# Questions on a nanobody for a Kribbella DNA ligase

The target is an ATP-dependent DNA ligase from Kribbella, possibly a single domain of it.

Target sequence: MKHRATREFVIGGVLGPITRPEVVIAGLYRGDDLVIVGRTVPLSPAQSAELGAVLTPAKPGHPWPDEITSKRWGGKDSKKPLTKVEPLVVAEVAADPATQGGQVRHSMRFIRLRPDLTPDDLDQLDS

The site combines hydrophobic target residues (V54, L88, L113, P115) with polar and charged ones, including K59, T118, D120 and D121.

Starting nanobody: QLQLQESGPGLVKPSETLSLTCTVSGGSISDGGYLWGWIRQPPGKGLEWIGHILAAKFTKYNPSLENRVTISVDTSKNQFSLKLSSVTAADTAVYYCARSPGGRRGSRFSGYRGQGTLVTVSS

The two are predicted to dock like this:
Amino acid sequence: MKHRATREFVIGGVLGPITRPEVVIAGLYRGDDLVIVGRTVPLSPAQSAELGAVLTPAKPGHPWPDEITSKRWGGKDSKKPLTKVEPLVVAEVAADPATQGGQVRHSMRFIRLRPDLTPDDLDQLDS
Amino acid sequence: QLQLQESGPGLVKPSETLSLTCTVSGGSISDGGYLWGWIRQPPGKGLEWIGHILAAKFTKYNPSLENRVTISVDTSKNQFSLKLSSVTAADTAVYYCARSPGGRRGSRFSGYRGQGTLVTVSS
Repeated sequence: MKHRATREFVIGGVLGPITRPEVVIAGLYRGDDLVIVGRTVPLSPAQSAELGAVLTPAKPGHPWPDEITSKRWGGKDSKKPLTKVEPLVVAEVAADPATQGGQVRHSMRFIRLRPDLTPDDLDQLDS
Repeated sequence: QLQLQESGPGLVKPSETLSLTCTVSGGSISDGGYLWGWIRQPPGKGLEWIGHILAAKFTKYNPSLENRVTISVDTSKNQFSLKLSSVTAADTAVYYCARSPGGRRGSRFSGYRGQGTLVTVSS
């Protein structure tokens, strides 16, 4: 049985309403660029409520798109509205150790908020 | 229009607690889009970040000060406060409260700050 590592990411957006988010879209910085690195499985009601109490809508200039694409087996894409949030809140998630470099390859599990951390504390993505 | 005003004693004895309050108008300290914090400038030196609070809940402190510093909020008065315990002469500085945009796009020293208040630690 493989041991799953946890990692810290910036919350850059959510799926669903900001007051009751359904999925967290995680980010890390590469230089000045906030890069999408993954998304969580659906949040529990308790997790959703906790996030809704602290997340704030993004100010102008948030670099992410207004929609995020997911792919299905069989090649068909779907687009979901992305609710952009101010990228100030850090979350700890369980991530697949093989997931590196900012690509969305596996779903993550939201573990907890990290109020002891800010985005400045996180490692940047390597090129 | 956003304004930040520091208040508190300008003279503190060694080993006592420095206590300052920042009163905010034209904005809310509960706004999770900003970091509300304290910085200081010792005589003849650069700015030093003390700590901040996010969304009136999440505090973070400079590791060099964290065992002596507390930042707290009173949301009903739209105020946040600094307590720095066990002060010495090295804590003499101009203290500023500040609102920072935070994240990689802002810095701890950018944004709005108050006029500053000199606090002298002396017998």

Every structure and outcome here is computed, and none comes from a binding experiment. Numbering runs sequentially along each chain and follows no antibody scheme. Each trial makes swaps in the reference, the best binder so far, and is compared with it.

## The CDR loops along the site

Q: Trial 1 combines L35Y, F58Y and R105H. Binder F58, in CDR2, rests against target V54, L113 and P115, while L35 in CDR1 and R105 in CDR3 have no lasting partner. How does it fare?

A: It ranks far higher and becomes the reference. Y35 lies against target L88 and T118 and hydrogen-bonds to the L88 backbone. Y58 keeps the same partners, and H105 grazes target D32. The new Y35 contacts are a plausible cause, though this trial cannot separate the swaps.

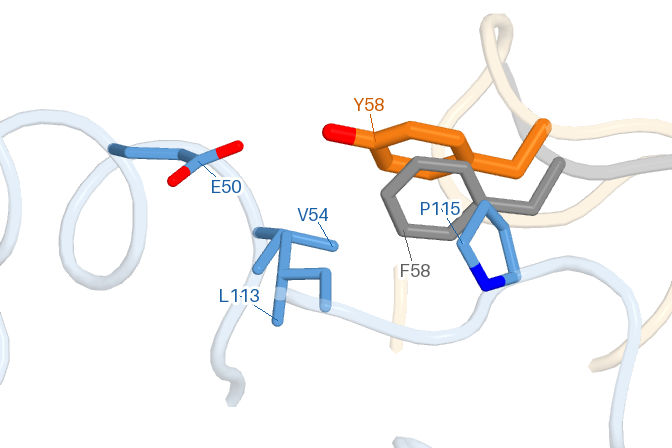
F58Y beside target E50, V54, L113 and P115, with the old side chain gray, the new one orange and target residues blue. Only one of the repeated predictions is pictured each time, with dashes for its possible hydrogen bonds; the text follows the consensus of the predictions, so the two can differ.

Q: Binder Y58 covers target V54, L113 and P115, and P101 brushes target L88. Binder K60 lies along target D116 and T118, hydrogen-bonding to T118 and forming a salt bridge with D121. What follows Y58F, K60Y and P101D in trial 2?

A: The variant scores far below the reference and cannot be placed reliably on the target. Losing a positive charge beside acidic residues may contribute.

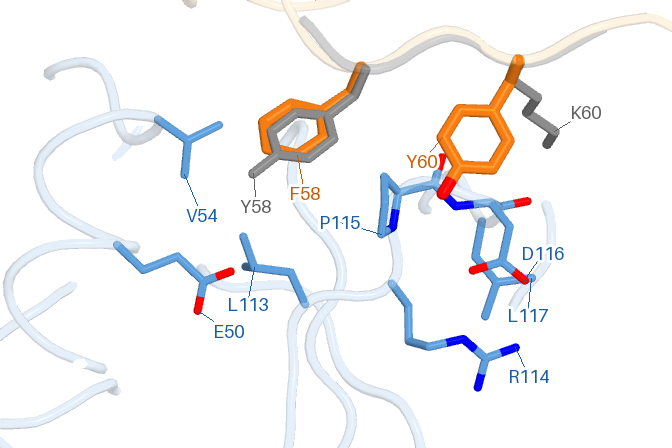
K60Y and Y58F, overlaid on the reference pose, near target V54, L113, P115 and D116.

Q: Trial 3 makes G102P in CDR3, where the glycine only skims target L88. What does proline do here?

A: It is predicted to be harmful. P102 has no stable contact, and hydrogen bonds from binder G33 to target K59 and binder K60 to target T118 disappear. Salt bridges form from binder D31 to target K59 and binder R104 to target D120, apparently without compensating. The loop may need glycine's flexibility.

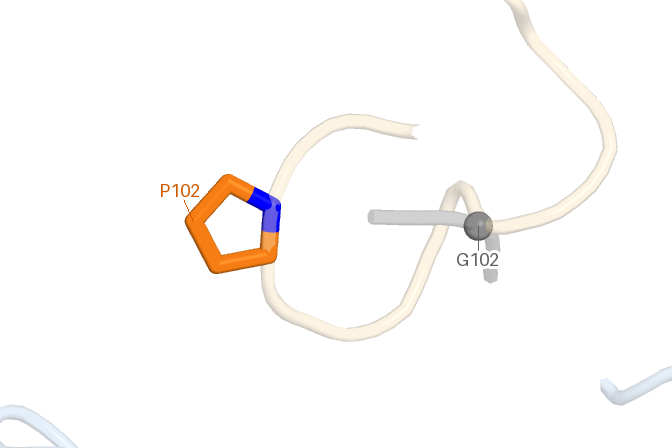
G102P, with the old binder overlaid on the new pose and no target residue near enough to draw.

Q: Binder Y35 touches target L88 and T118 and hydrogen-bonds to the L88 backbone. Where does Y35M rank in trial 4?

A: Far lower, with no dependable binding pose. Methionine is hydrophobic but has neither a flat ring nor a hydroxyl, so tyrosine's combination of packing and hydrogen bonding probably matters.

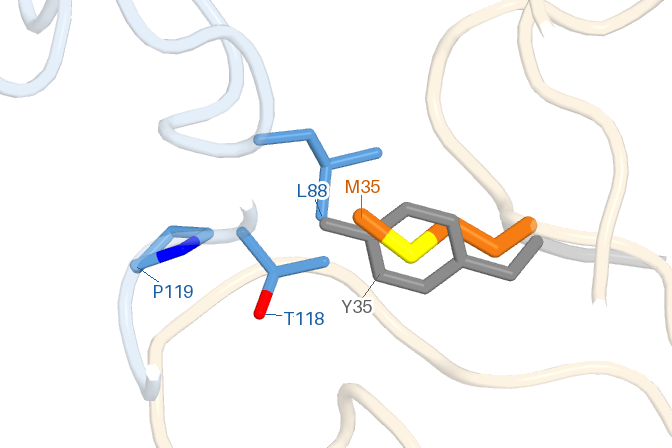
Y35M beside target L88, T118 and P119.

Q: Trial 5 brings G32Y, Y34E and H105N. Binder G32 makes a backbone hydrogen bond to target T56, Y34 leans on target K59, and H105 grazes target D32. What is the effect?

A: The set is predicted to be very harmful, leaving the binder's placement uncertain. Glutamate might seem a natural partner for lysine, but losing the ring, or crowding position 32, could outweigh that attraction.

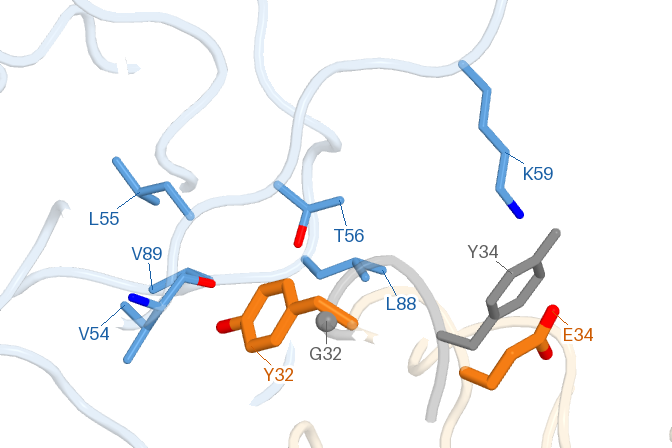
G32Y and Y34E near target T56, K59 and L88.

## CDR3 and the neighboring loops

Q: Trial 6 tries G102D at the binder glycine that skims target L88. How does aspartate compare?

A: It scores below the reference. D102 still grazes L88, and binder G103 and H105 gain backbone hydrogen bonds to target D120, but binder L54 loses its packing against L88. As with proline, replacing glycine seems to shift contacts well beyond the swap.

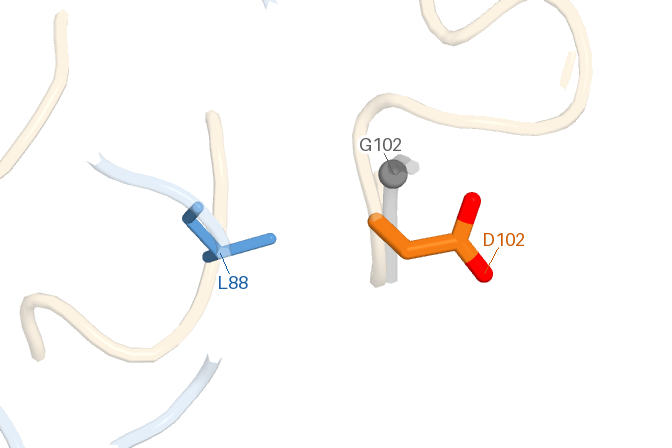
G102D beside target L88.

Q: Binder K60 engages target D116, T118 and D121, while P101 and R108 lightly touch target L88 and D120, respectively. What comes of K60Y, P101D and R108K in trial 7?

A: The design ranks far lower. Y60 retains only target D116, D101 grazes target E86, and K108 forms a salt bridge with target D121. Binder H52 gains a hydrogen bond to the target P115 backbone, but binder G32 and G33 lose theirs to target T56 and K59. Tyrosine likely cannot replace lysine's polar contacts, and D101 may be repelled by E86.

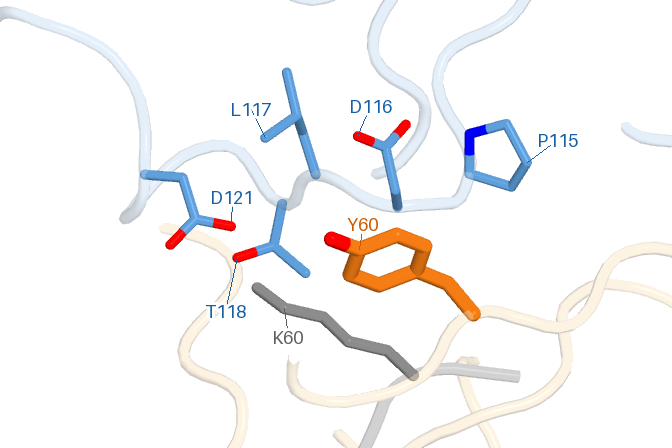
K60Y beside target D116, T118 and D121.

Q: Trial 8 makes Y35L, Y58F and G106R. Binder Y35 contacts target L88 and T118, Y58 covers target V54, L113 and P115, and G106 has no regular partner. Where does this land?

A: It scores far below the reference. F58 keeps the same partners, but neither L35 nor R106 holds a contact. Binder K60 loses its hydrogen bond to target T118, while R104 gains a salt bridge with target D120. Given trial 4, losing Y35 is the likeliest cause.

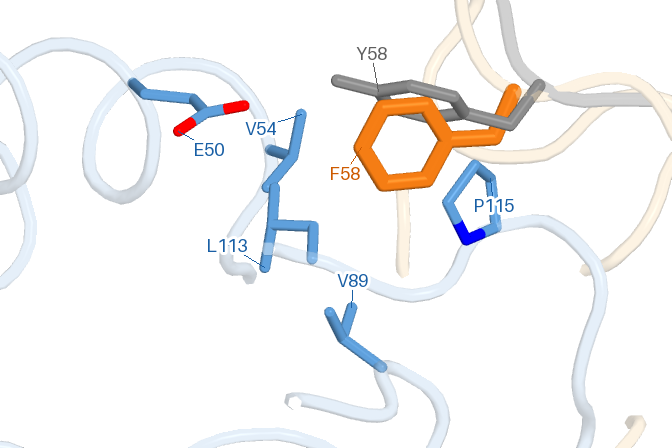
Y58F among target V54, V89, L113 and P115.

Q: Binder R104 lies against target Y29 and Q124, Y58 on the patch around target L113, and K60 along target D116, T118 and D121. What do Y58N, K60H and R104M do in trial 9?

A: Together they are predicted to be very harmful, and no trustworthy pose emerges. An aromatic ring and two positive charges go at once, and any of these losses could be responsible.

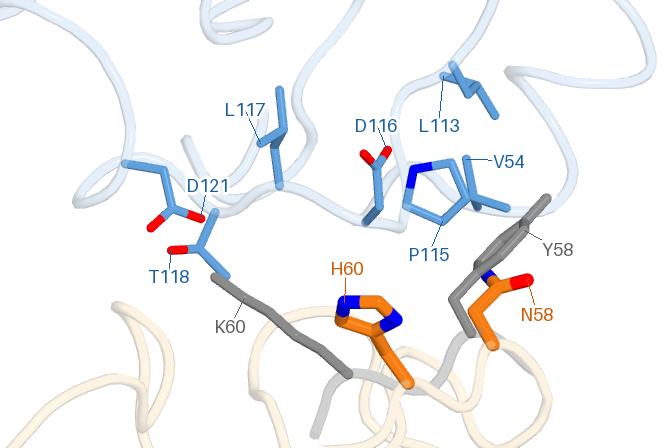
K60H and Y58N near target V54, L113, P115, T118 and D121.

Q: Trial 10 makes R108K alone, where the binder's arginine just reaches target D120. What does exchanging one positive residue for another do?

A: It is predicted to be helpful, and this design becomes the reference. K108 lightly touches target D120 and D121, and binder K60 adds packing against target L117. Lysine may fit better beside this acidic pair. The result also suggests that trial 7 suffered from its other swaps.

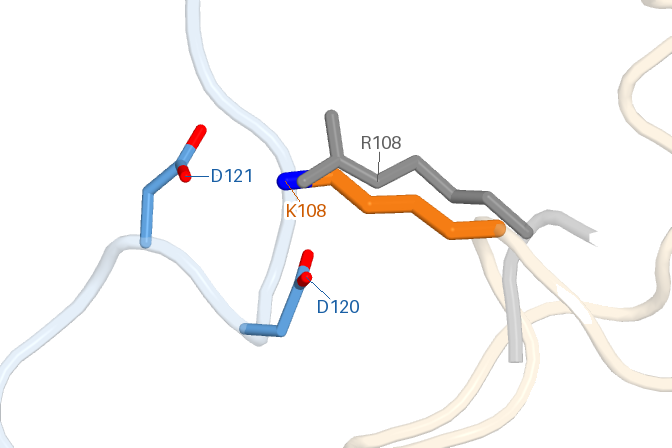
R108K beside target D120 and D121.

## Around target K59 and L88

Q: Binder P101 makes only glancing contact with target L88. How does P101M fare in trial 11?

A: It ranks far lower. Methionine brushes target K59, E86 and L88, while binder K60 loses packing against target D116 and L117. Proline's value probably lies in shaping CDR3.

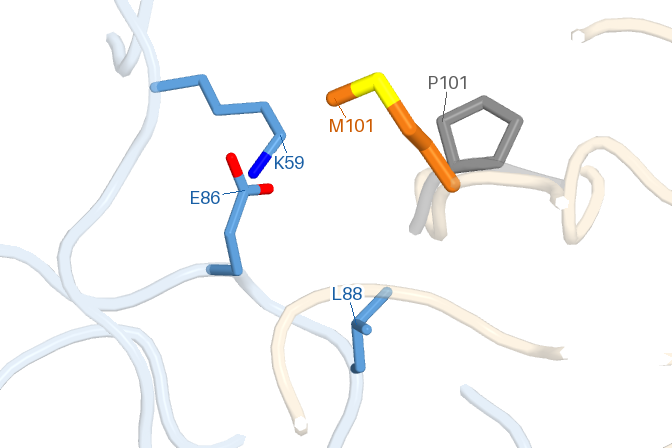
P101M near target K59, E86 and L88.

Q: Trial 12 combines Y34G, G102I and R104H. Binder Y34 rests on target K59, G102 skims target E86, P87 and L88, and R104 meets target Y29 and Q124. What happens?

A: The variant scores far below the reference, without a convincing pose. Earlier swaps cast suspicion on position 102, although the lost tyrosine and arginine may also count.

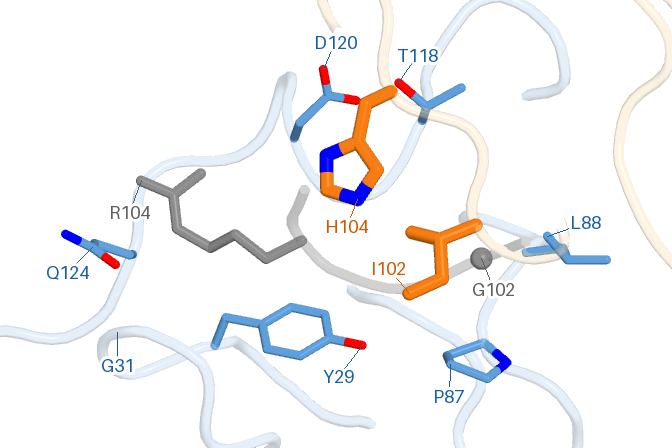
R104H and G102I, overlaid on the reference pose, near target Y29, P87, L88 and Q124.

Q: What about Y34T alone in trial 13, replacing the binder ring that rests on target K59?

A: This swap is predicted to be very harmful, and the binder finds no reliable placement. Short, branched threonine probably cannot cover the lysine's hydrocarbon stem as a ring can.

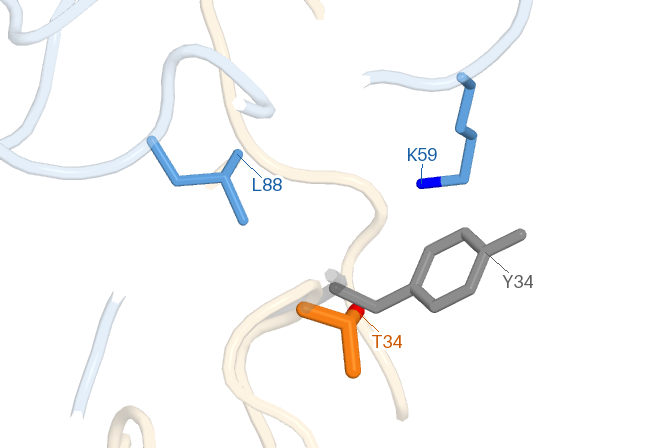
Y34T beside target K59 and L88.

Q: Trial 14 applies G102D with binder K108 now present and the glycine skimming target E86, P87 and L88. How does it rank in this setting?

A: Far lower than the reference. D102 grazes only L88. Binder R104 gains a salt bridge with target D32 but stops packing against target Q124, and binder K60 slips off target L117. Again, a side chain here appears to disturb the loop's fit.

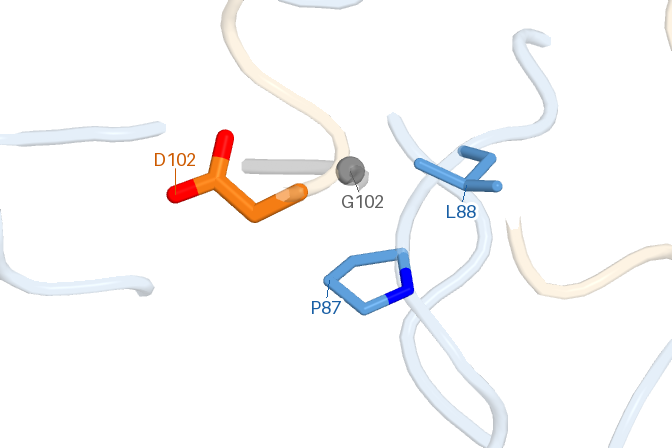
G102D beside target P87 and L88.

Q: Binder L54 in CDR2 nestles against target L88. What does L54V bring in trial 15?

A: It scores far below the reference, with the pose left uncertain. Valine is also hydrophobic, but is a carbon shorter and may not reach L88.

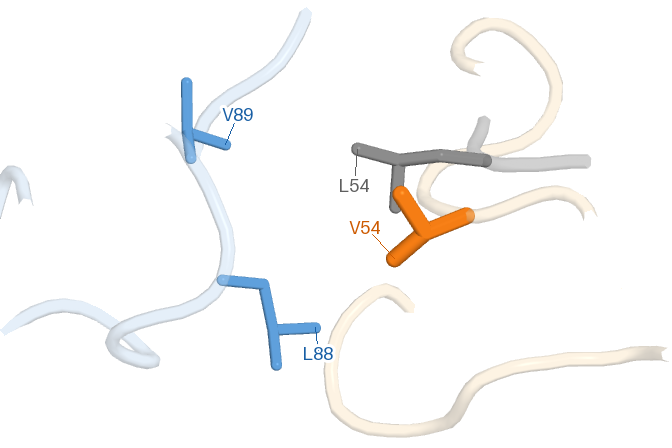
L54V beside target L88 and V89.

## CDR2 and CDR1

Q: Binder A56 in CDR2 has no persistent target contact. What is the effect of A56Q in trial 16?

A: The variant scores above the reference and replaces it. Q56 has no persistent contact either, and a backbone hydrogen bond from binder G33 to target T56 is lost. The contacts do not explain the gain.

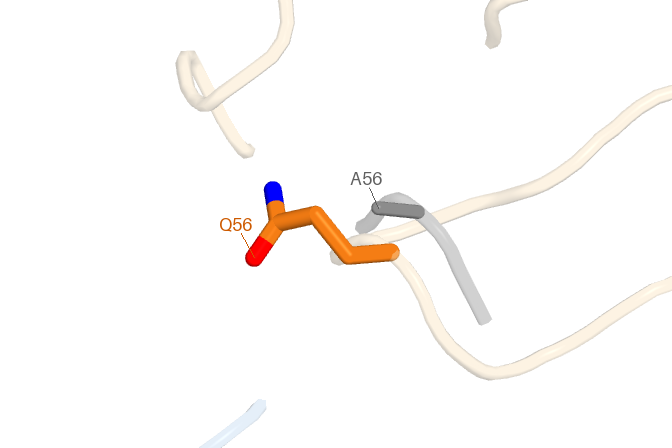
A56Q, with no target residue near enough to draw.

Q: Binder G33 hydrogen-bonds through its backbone to target K59. How does G33L do in trial 17?

A: It is predicted to be very harmful, yielding no credible pose. Leucine may crowd the interface or disfavor the backbone shape that this bond requires.

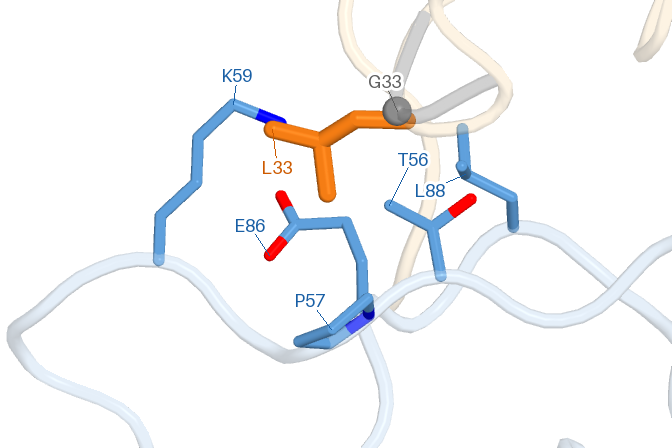
G33L, overlaid on the reference pose, near target T56, K59, E86 and L88.

## The whole interface

The best design comes from trial 16. It carries L35Y, A56Q, F58Y, R105H and R108K, ranks far higher than the start, and has a confidently predicted interface.

Final sequence: QLQLQESGPGLVKPSETLSLTCTVSGGSISDGGYYWGWIRQPPGKGLEWIGHILAQKYTKYNPSLENRVTISVDTSKNQFSLKLSSVTAADTAVYYCARSPGGRHGSKFSGYRGQGTLVTVSS

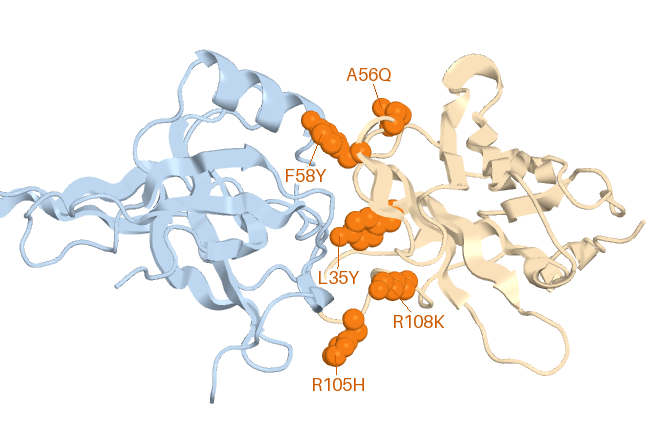
The final complex, with the target pale blue, the binder pale orange and side chains that differ from the start as orange spheres.

In CDR1, the predictions favor tyrosine at 35 to pack against target L88 and bond to its backbone, and a ring at 34 against target K59. Binder G32 and G33 supply backbone hydrogen bonds to target T56 and K59.

In CDR2, they favor leucine at 54 against target V54 and L88, and glutamine at 56 for unclear reasons. An aromatic residue at 58 covers target V54, L113 and P115, and lysine at 60 reaches target T118 and D121, although neither position is tested alone.

In CDR3, they favor P101 and G102, probably for loop shape, and K108 near target D120 and D121. In the final model, binder G103 hydrogen-bonds to target P87, R104 to target G31 and Q124, H105 to target D32, and S107 to target T118 and D120.

The predictions argue against removing the binder's rings at 34 and 35, shortening L54, replacing P101, or giving G33 or G102 a side chain, even when a new salt bridge appears elsewhere.